Q: An arginine sits near the start of the target chain, in a binding site it shares with several glutamates and a hydrophobic patch. The target is a restriction endonuclease from Bacteroidota: MKNPKWHRTEIILALELYFDSNRGSIDAKNPKIIELSEVLNALPLFMDRPDTEKFRNPNGVSLKLSNFLAIDPTHNGRGMSSYSKLDKEIFEEFVDDKRRLKEMANHIKQSIKTL

The binder is an antibody Fv, numbered sequentially along each chain, and it starts as: VH: EVQLQESGPSLVKPSQTLSLTCSVTGDSVANRGWSWIRKFPGNKLEYMGYIARNGATYYHPSLKSRISITRDTSKNQYYLQLNSVTTEDTATYYCASITLDVWGAGTTVTVSS VL: DIVLTQSPATLSVTPGDSVSLSCRASQSVLNFLHWYQQKSHESPRLLIKYATTSVSGIPSRFSGSGSGTDFTLSINSVETEDFGMYFCQQDISYPFTFGGGTKLEIK

The predicted pose of the binder on its target:
């Protein structure tokens, strides 16, 4: 059973980390990637998670950030990662609007605290 | 203070192309993203699409085959083009910032033979 | 598509009454729910963003509550200038959608 495709809010959160100047390396042991994995698991978006151990785990988050590397023209087209149409759409929405990206990401995180 | 004003025809015949202009004052059209929204008779609002700051566009799936949103930074304007209109495209059309916090006054377009 | 259902469709009140307008989403929108007012012959005006956040320049009698799927716009002591249409809007998922509106009218 495959876990659900990434939701727009999940992609926004991952993209905010991708552009964070203090992000660090894109790998599953990066503390910021681990922290994002925890935030994504706390979102009240997917009540059914066929594979809870792999649902947005640090490896899955690292793969999502690698998708943005493939989309991002400033990284010289690193590899041909498999990314979704929605990944590209959201990247294009925010790449030149990072202040709004951060604002929306903060509101998504705030929604977890009010639950 | 950013201000938006729609302009264009008030009457368009079926099968023609509806073309509207949004004039932007108080900011450059290149400095943010911009949207088109329409309100049908009966007060139903539809988000039609946007042009992002980087020029990328998003369109409502039901309109994707016939809609185009473009901009012209030298005129400080952005545009809606809706091809092959029918009477069901009769609406008041609004331009707005991408965050929908600034709206134009609206322009009513009737599609009628 | 996320459907936003507003109720009631029409609300008839006397100035001074306090009222609540409902918006229900077909699936969770978190707090990505915004409220607009549209008076006759005017453009929409943003009242509340992110379910509960007040917008600068909007009278304090307007407030928002709720999260997830159930949202309320409250108007404490309606004034004559408040009559008109009220819409909720979500921007959590494409396509972005509006509710059908509630007409606030004088009794």

How do the two meet?

A: That arginine, target R8, lies against light CDR-L3. CDR-L1 covers target P44, L45, M104, H107 and I108, while heavy CDR-H2 faces target E92 through D96. All the structures and effects here come from models, and none has been checked by experiment.

Q: What happens with heavy A30T, heavy I98R and light I92V together?

A: Predicted affinity falls sharply, and no reliable pose emerges. Originally, heavy A30 has no steady contact, heavy I98 rests on target R100, and light I92 on target H7 and T9. An arginine facing R100 could be repelled, but the three effects cannot be separated.

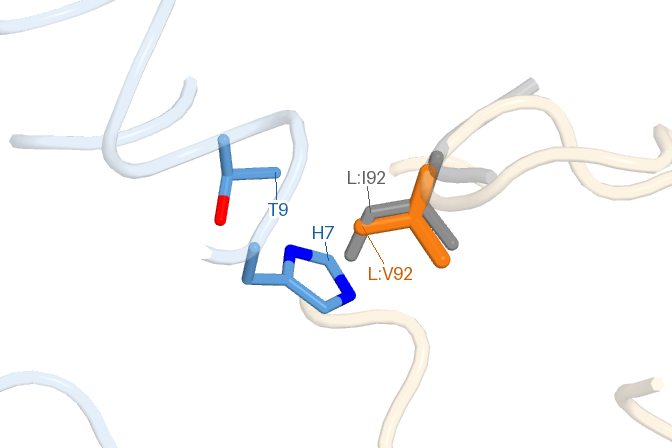
Light I92V beside target H7 and T9, with the old side chain gray, the new one orange and target residues blue. Only one of the repeated predictions is pictured each time, with dashes for its possible hydrogen bonds; some don't hold up in repeat predictions, and the text doesn't count them.

Q: What about light F32Y, in CDR-L1?

A: It is strongly disfavored by the calculation. The phenylalanine lies against target M104, H107 and I108, whereas tyrosine leaves the binding mode unresolved. This largely hydrophobic patch may have neither room nor a partner for the added hydroxyl.

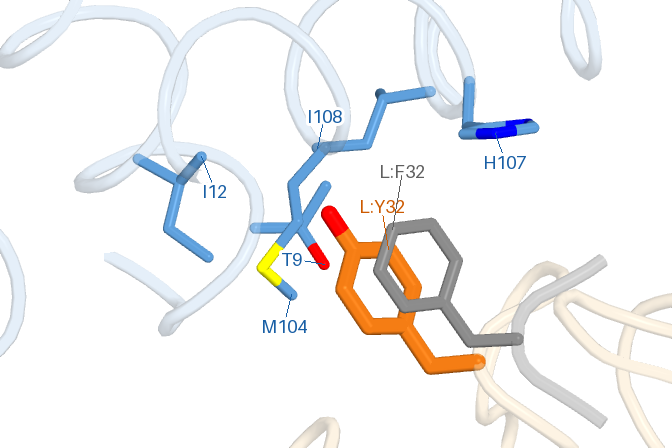
Light F32Y with target T9, I12, M104, H107 and I108.

Q: And light I92A, in CDR-L3?

A: This is a better predicted binder and becomes the best design so far. Isoleucine presses on target H7 and T9, while alanine only grazes H7, R8 and T9. Light N31 also gains contact with target S111, so removing bulk may let the neighboring loop settle closer.

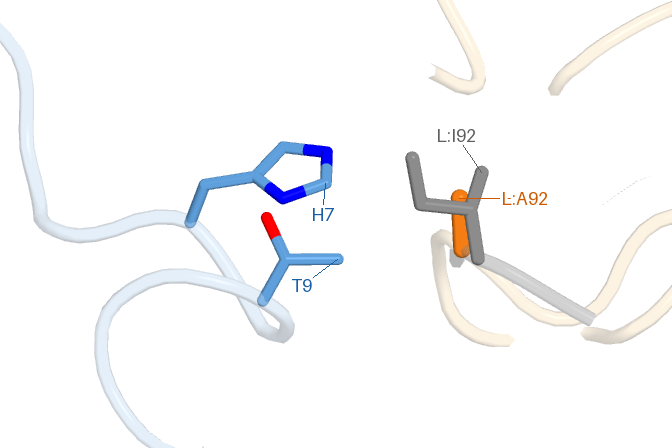
Light I92A near target H7 and T9.

Q: How does light D91Y, next door, fare?

A: The design is predicted to bind much worse and cannot be placed with confidence. Light D91 hydrogen-bonds to target R8 through its backbone. Tyrosine has the same backbone atoms, so its bulk or the lost negative charge is the likelier cause.

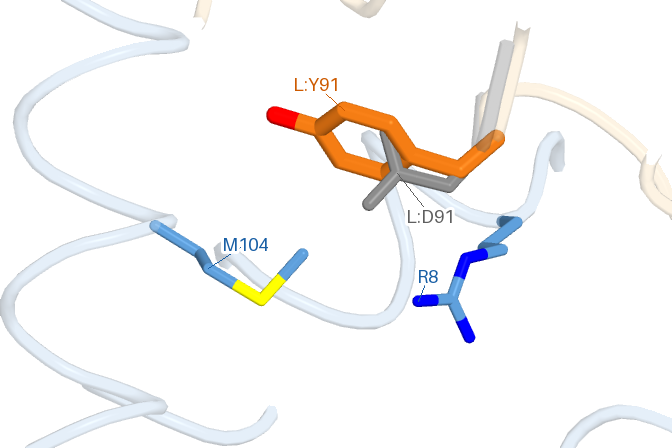
Light D91Y, laid onto the earlier design's pose, with target R8 and M104.

Q: What does heavy R53W do in CDR-H2?

A: It is computed to be very unfavorable. The arginine lies along target D96 and hydrogen-bonds to its backbone; with tryptophan, the model finds no dependable arrangement. The broad, rigid double ring may fit poorly against this acidic loop.

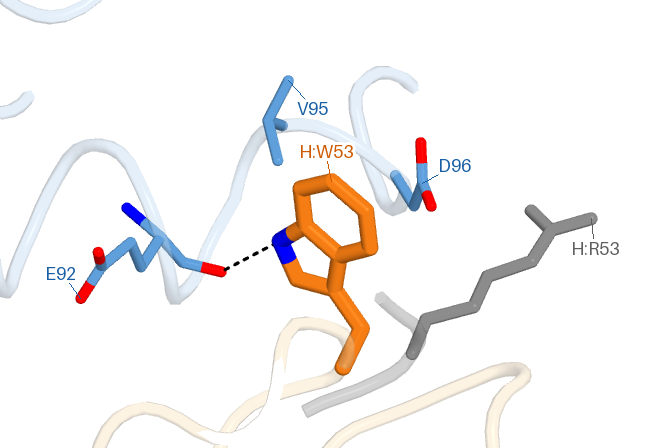
Heavy R53W with target E92, V95 and D96.

Q: What comes of heavy A56Y, heavy I98W and light A92E?

A: Predicted affinity falls steeply, leaving the pose uncertain. Beforehand, heavy A56 touches target E92, heavy I98 meets target R100, and light A92 skims target H7, R8 and T9. All three side chains grow, so crowding is plausible, though its source is unclear.

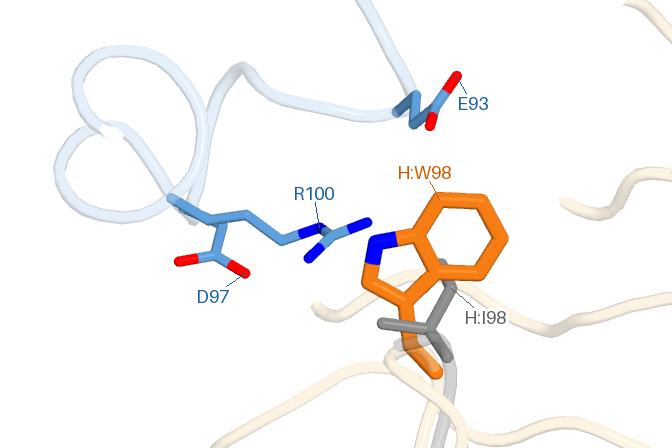
Heavy I98W with target E93, D97 and R100.

Q: What about light L30I, in CDR-L1?

A: Predicted affinity is about unchanged, and leucine stays. Leucine contacts target T9, P44 and L45. Isoleucine keeps T9 and L45 but loses P44, and light F32 slips off target H107. These similar hydrophobic side chains seem to serve about equally well.

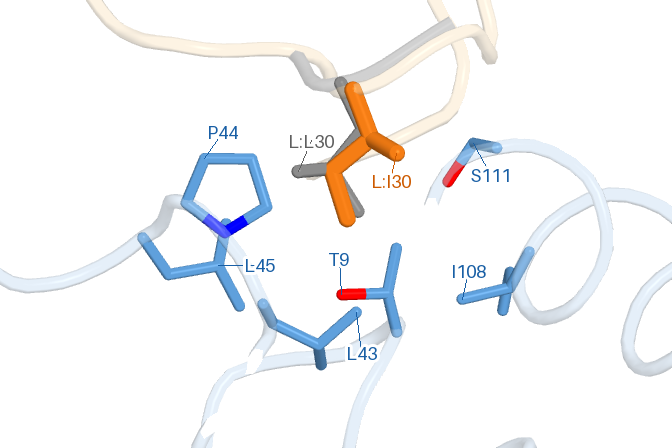
Light L30I with target T9, L43, P44, L45, I108 and S111.

Q: And light T53E, in CDR-L2?

A: The calculation favors it, and it is carried forward. Threonine scarcely reaches target H107, whereas the longer glutamate hydrogen-bonds to it. A carboxylate is a good acceptor for a histidine ring's NH, which probably explains the gain.

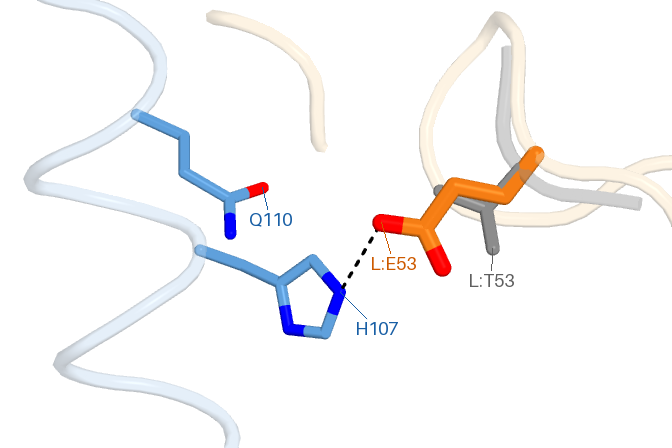
Light T53E with target H107 and Q110.

Q: How does light Y50T, in the same loop, compare?

A: It is a poorer predicted binder, so tyrosine remains. Both side chains contact target H107, and the contacts alone do not explain the difference. An aromatic ring may cover the histidine more fully than threonine can.

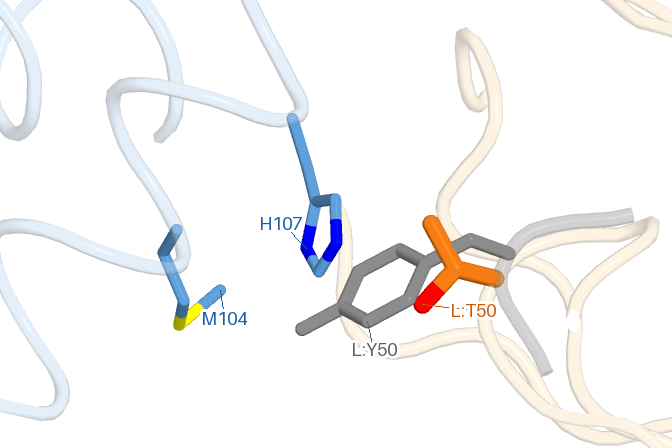
Light Y50T with target M104 and H107.

Q: What happens with heavy A52S, light F32L and light V55A?

A: Predicted affinity rises, making this the best design so far. Heavy S52 keeps alanine's contact with target E93 and adds a hydrogen bond to the backbone of target E92. Light L32 retains target M104 and I108 but gives up H107. Light position 55 has no steady contact either way. This design alone cannot apportion the credit.

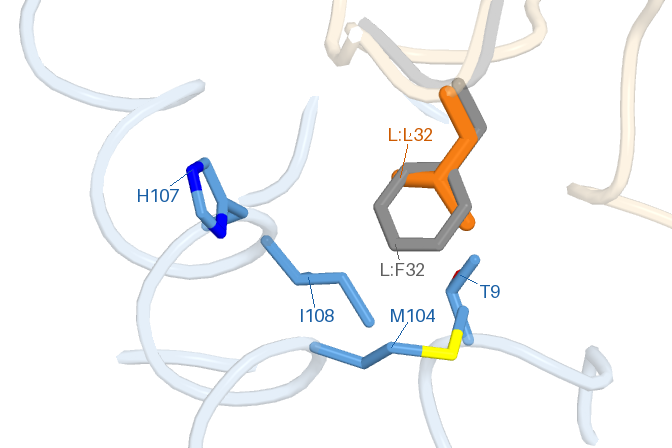
Light F32L with target T9, M104, H107 and I108.

Q: What if light L32F restores the phenylalanine?

A: The design is predicted to bind far worse, although the ring regains target H107 alongside M104 and I108. This isolates leucine's advantage in the current background, so it stays. The smaller, more flexible side chain presumably fits the patch better, consistent with the earlier tyrosine result.

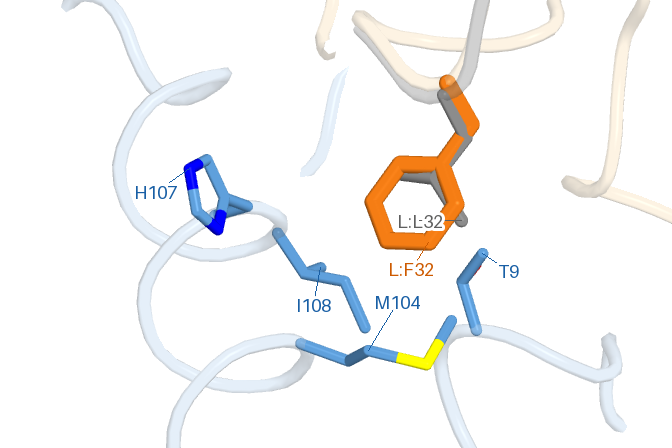
Light L32F with target T9, M104, H107 and I108.

Q: What about heavy Y58S, light E53T and light A92V?

A: The combination is computed to be highly unfavorable. Heavy S58 hydrogen-bonds to target E89, which tyrosine only brushes. Light Y94 also reaches E89, and light K49 gains a salt bridge to target E103. However, light T53 loses the hydrogen bond to target H107, and light S93 loses its bond to target H7. Light V92, like alanine, only grazes target H7, R8 and T9. The lost bonds may matter more than the gains.

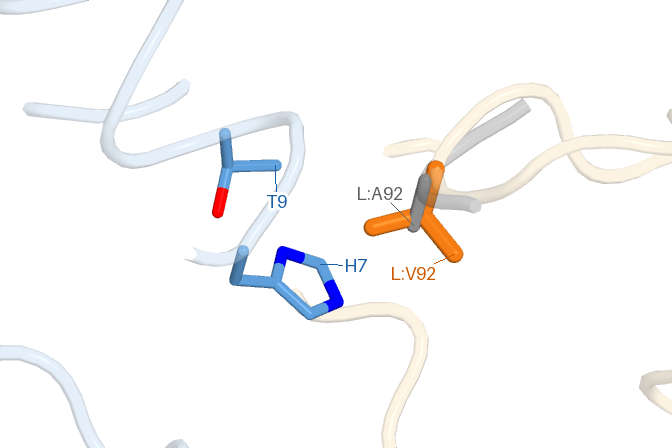
Light A92V near target H7 and T9.

Q: And heavy S52N, heavy A56K and light Y94F?

A: Predicted affinity falls. Heavy N52 keeps the backbone bond to target E92 but leaves E93, and heavy K56 touches E92 as alanine does. Light F94 stays on target L86 but loses tyrosine's packing on R8 and, lacking the hydroxyl, its hydrogen bonds to R8 and E93. Light L32 gains target T9, while heavy N54 and I98 lose packing contacts. The missing hydroxyl may contribute, but it is not isolated.

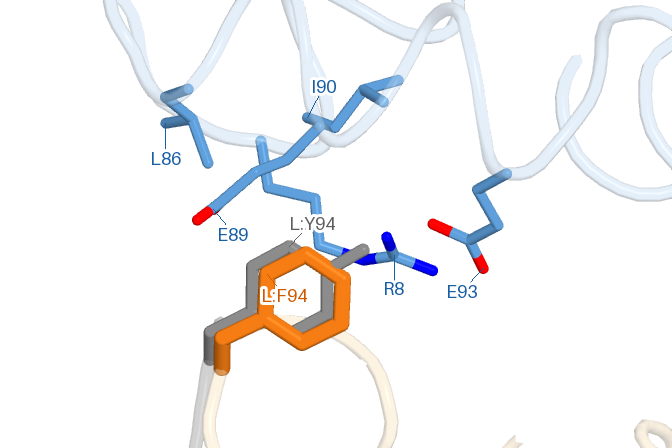
Light Y94F with target R8, L86, E89, I90 and E93.

Q: How do heavy R53L, light S28E and light Y94R fare?

A: Together they are favored by the calculation, and all are kept. Heavy L53 gives up the backbone bond to target D96 but lies against D96 and D97. Light E28 rests on target P44 and L45, which serine hardly reaches. Light R94 trades tyrosine's contacts for salt bridges to target E89 and E93, despite approaching the like-charged R8. Those glutamates plausibly offset the repulsion, though the gain belongs to the set.

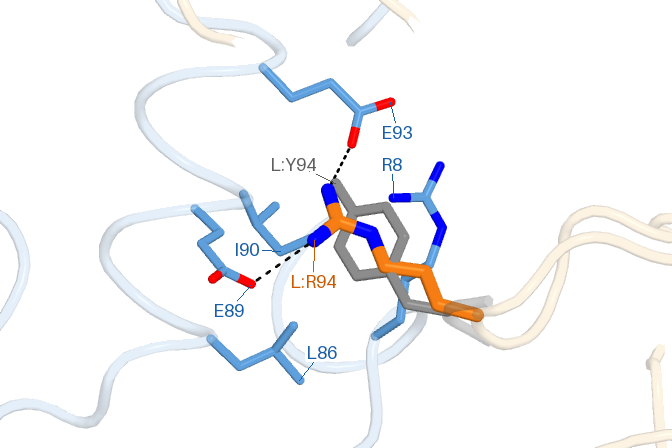
Light Y94R with target R8, L86, E89, I90 and E93.

Q: What comes of heavy S52T, heavy A56W and light L32Y?

A: This is a far poorer predicted binder, with no trustworthy pose. In the best design so far, the two heavy positions sit against target E92 and E93, and light L32 against target M104 and I108. Every replacement adds bulk. Light Y32 is a suspect given its earlier result alone, but the others may contribute.

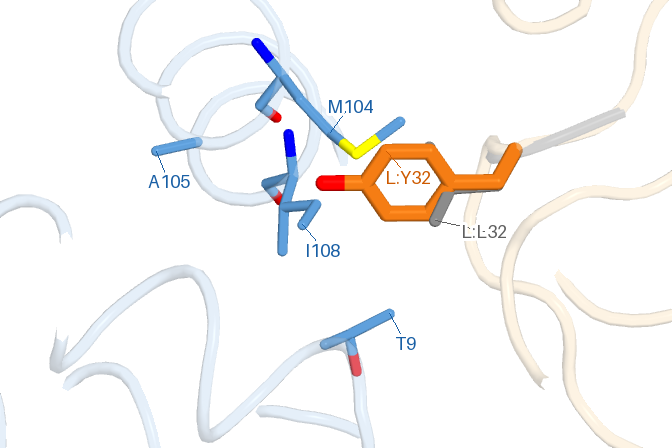
Light L32Y, laid onto the earlier design's pose, with target T9, M104, A105 and I108.

Q: What about heavy L53Y, light L30F and light N31G?

A: The calculation disfavors them, and none is kept. Heavy Y53 touches target D96 and D97 as leucine does. Light F30 adds target L43 and I108 to its contacts, and light Y50 gains a hydrogen bond to target E103. But light G31 loses asparagine's bond to the target H107 backbone and most of its contact with S111. Heavy S52 also loses target E92 and E93, and heavy N54 loses target V95. The extra packing apparently does not compensate.

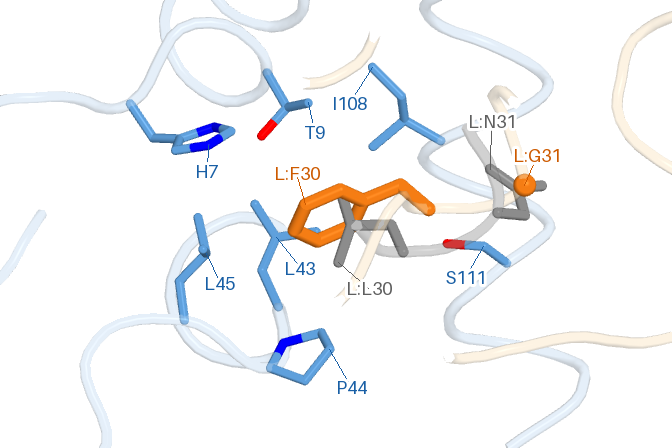
Light L30F and light N31G with target H7, T9, L43, P44, L45, I108 and S111.

Q: Which design is best overall?

A: It carries heavy A52S and R53L with light S28E, F32L, T53E, V55A, I92A and Y94R. It is predicted to bind far better than the start, and its interface is modelled with confidence: VH: EVQLQESGPSLVKPSQTLSLTCSVTGDSVANRGWSWIRKFPGNKLEYMGYISLNGATYYHPSLKSRISITRDTSKNQYYLQLNSVTTEDTATYYCASITLDVWGAGTTVTVSS VL: DIVLTQSPATLSVTPGDSVSLSCRASQEVLNLLHWYQQKSHESPRLLIKYATESASGIPSRFSGSGSGTDFTLSINSVETEDFGMYFCQQDASRPFTFGGGTKLEIK

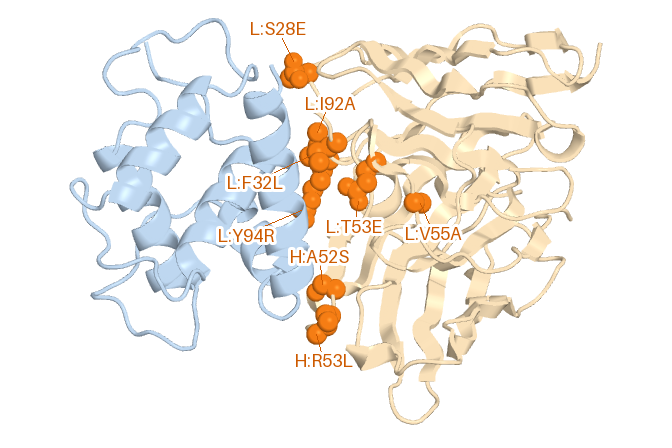
The final complex, with the target pale blue, the binder pale orange and side chains that differ from the start as orange spheres.

Q: What does this target want from a binder?

A: The predictions favor a compact hydrophobic side chain, leucine, at light 32 against target M104 and I108, and leucine or isoleucine at light 30 by target L45. Around target H107, they favor tyrosine at light 50 and glutamate at light 53, with light N31 bonding to the backbone. Near target H7 and R8, they favor a small alanine at light 92, flanked by the hydrogen-bonding light D91 and S93.

On the acidic side, the preferred design places arginine at light 94 between target E89 and E93, serine at heavy 52 by the E92 backbone, and leucine at heavy 53 along D96 and D97. These choices, like light E28, are supported only in combination. Heavy Y50 on target E93 and heavy I98 on target R100 persist from the start.

The calculations argue against aromatic rings at light 32, tyrosine at light 91, tryptophan at heavy 53 and threonine at light 50. Across this site, they tend to reward well-placed polar partners over added bulk.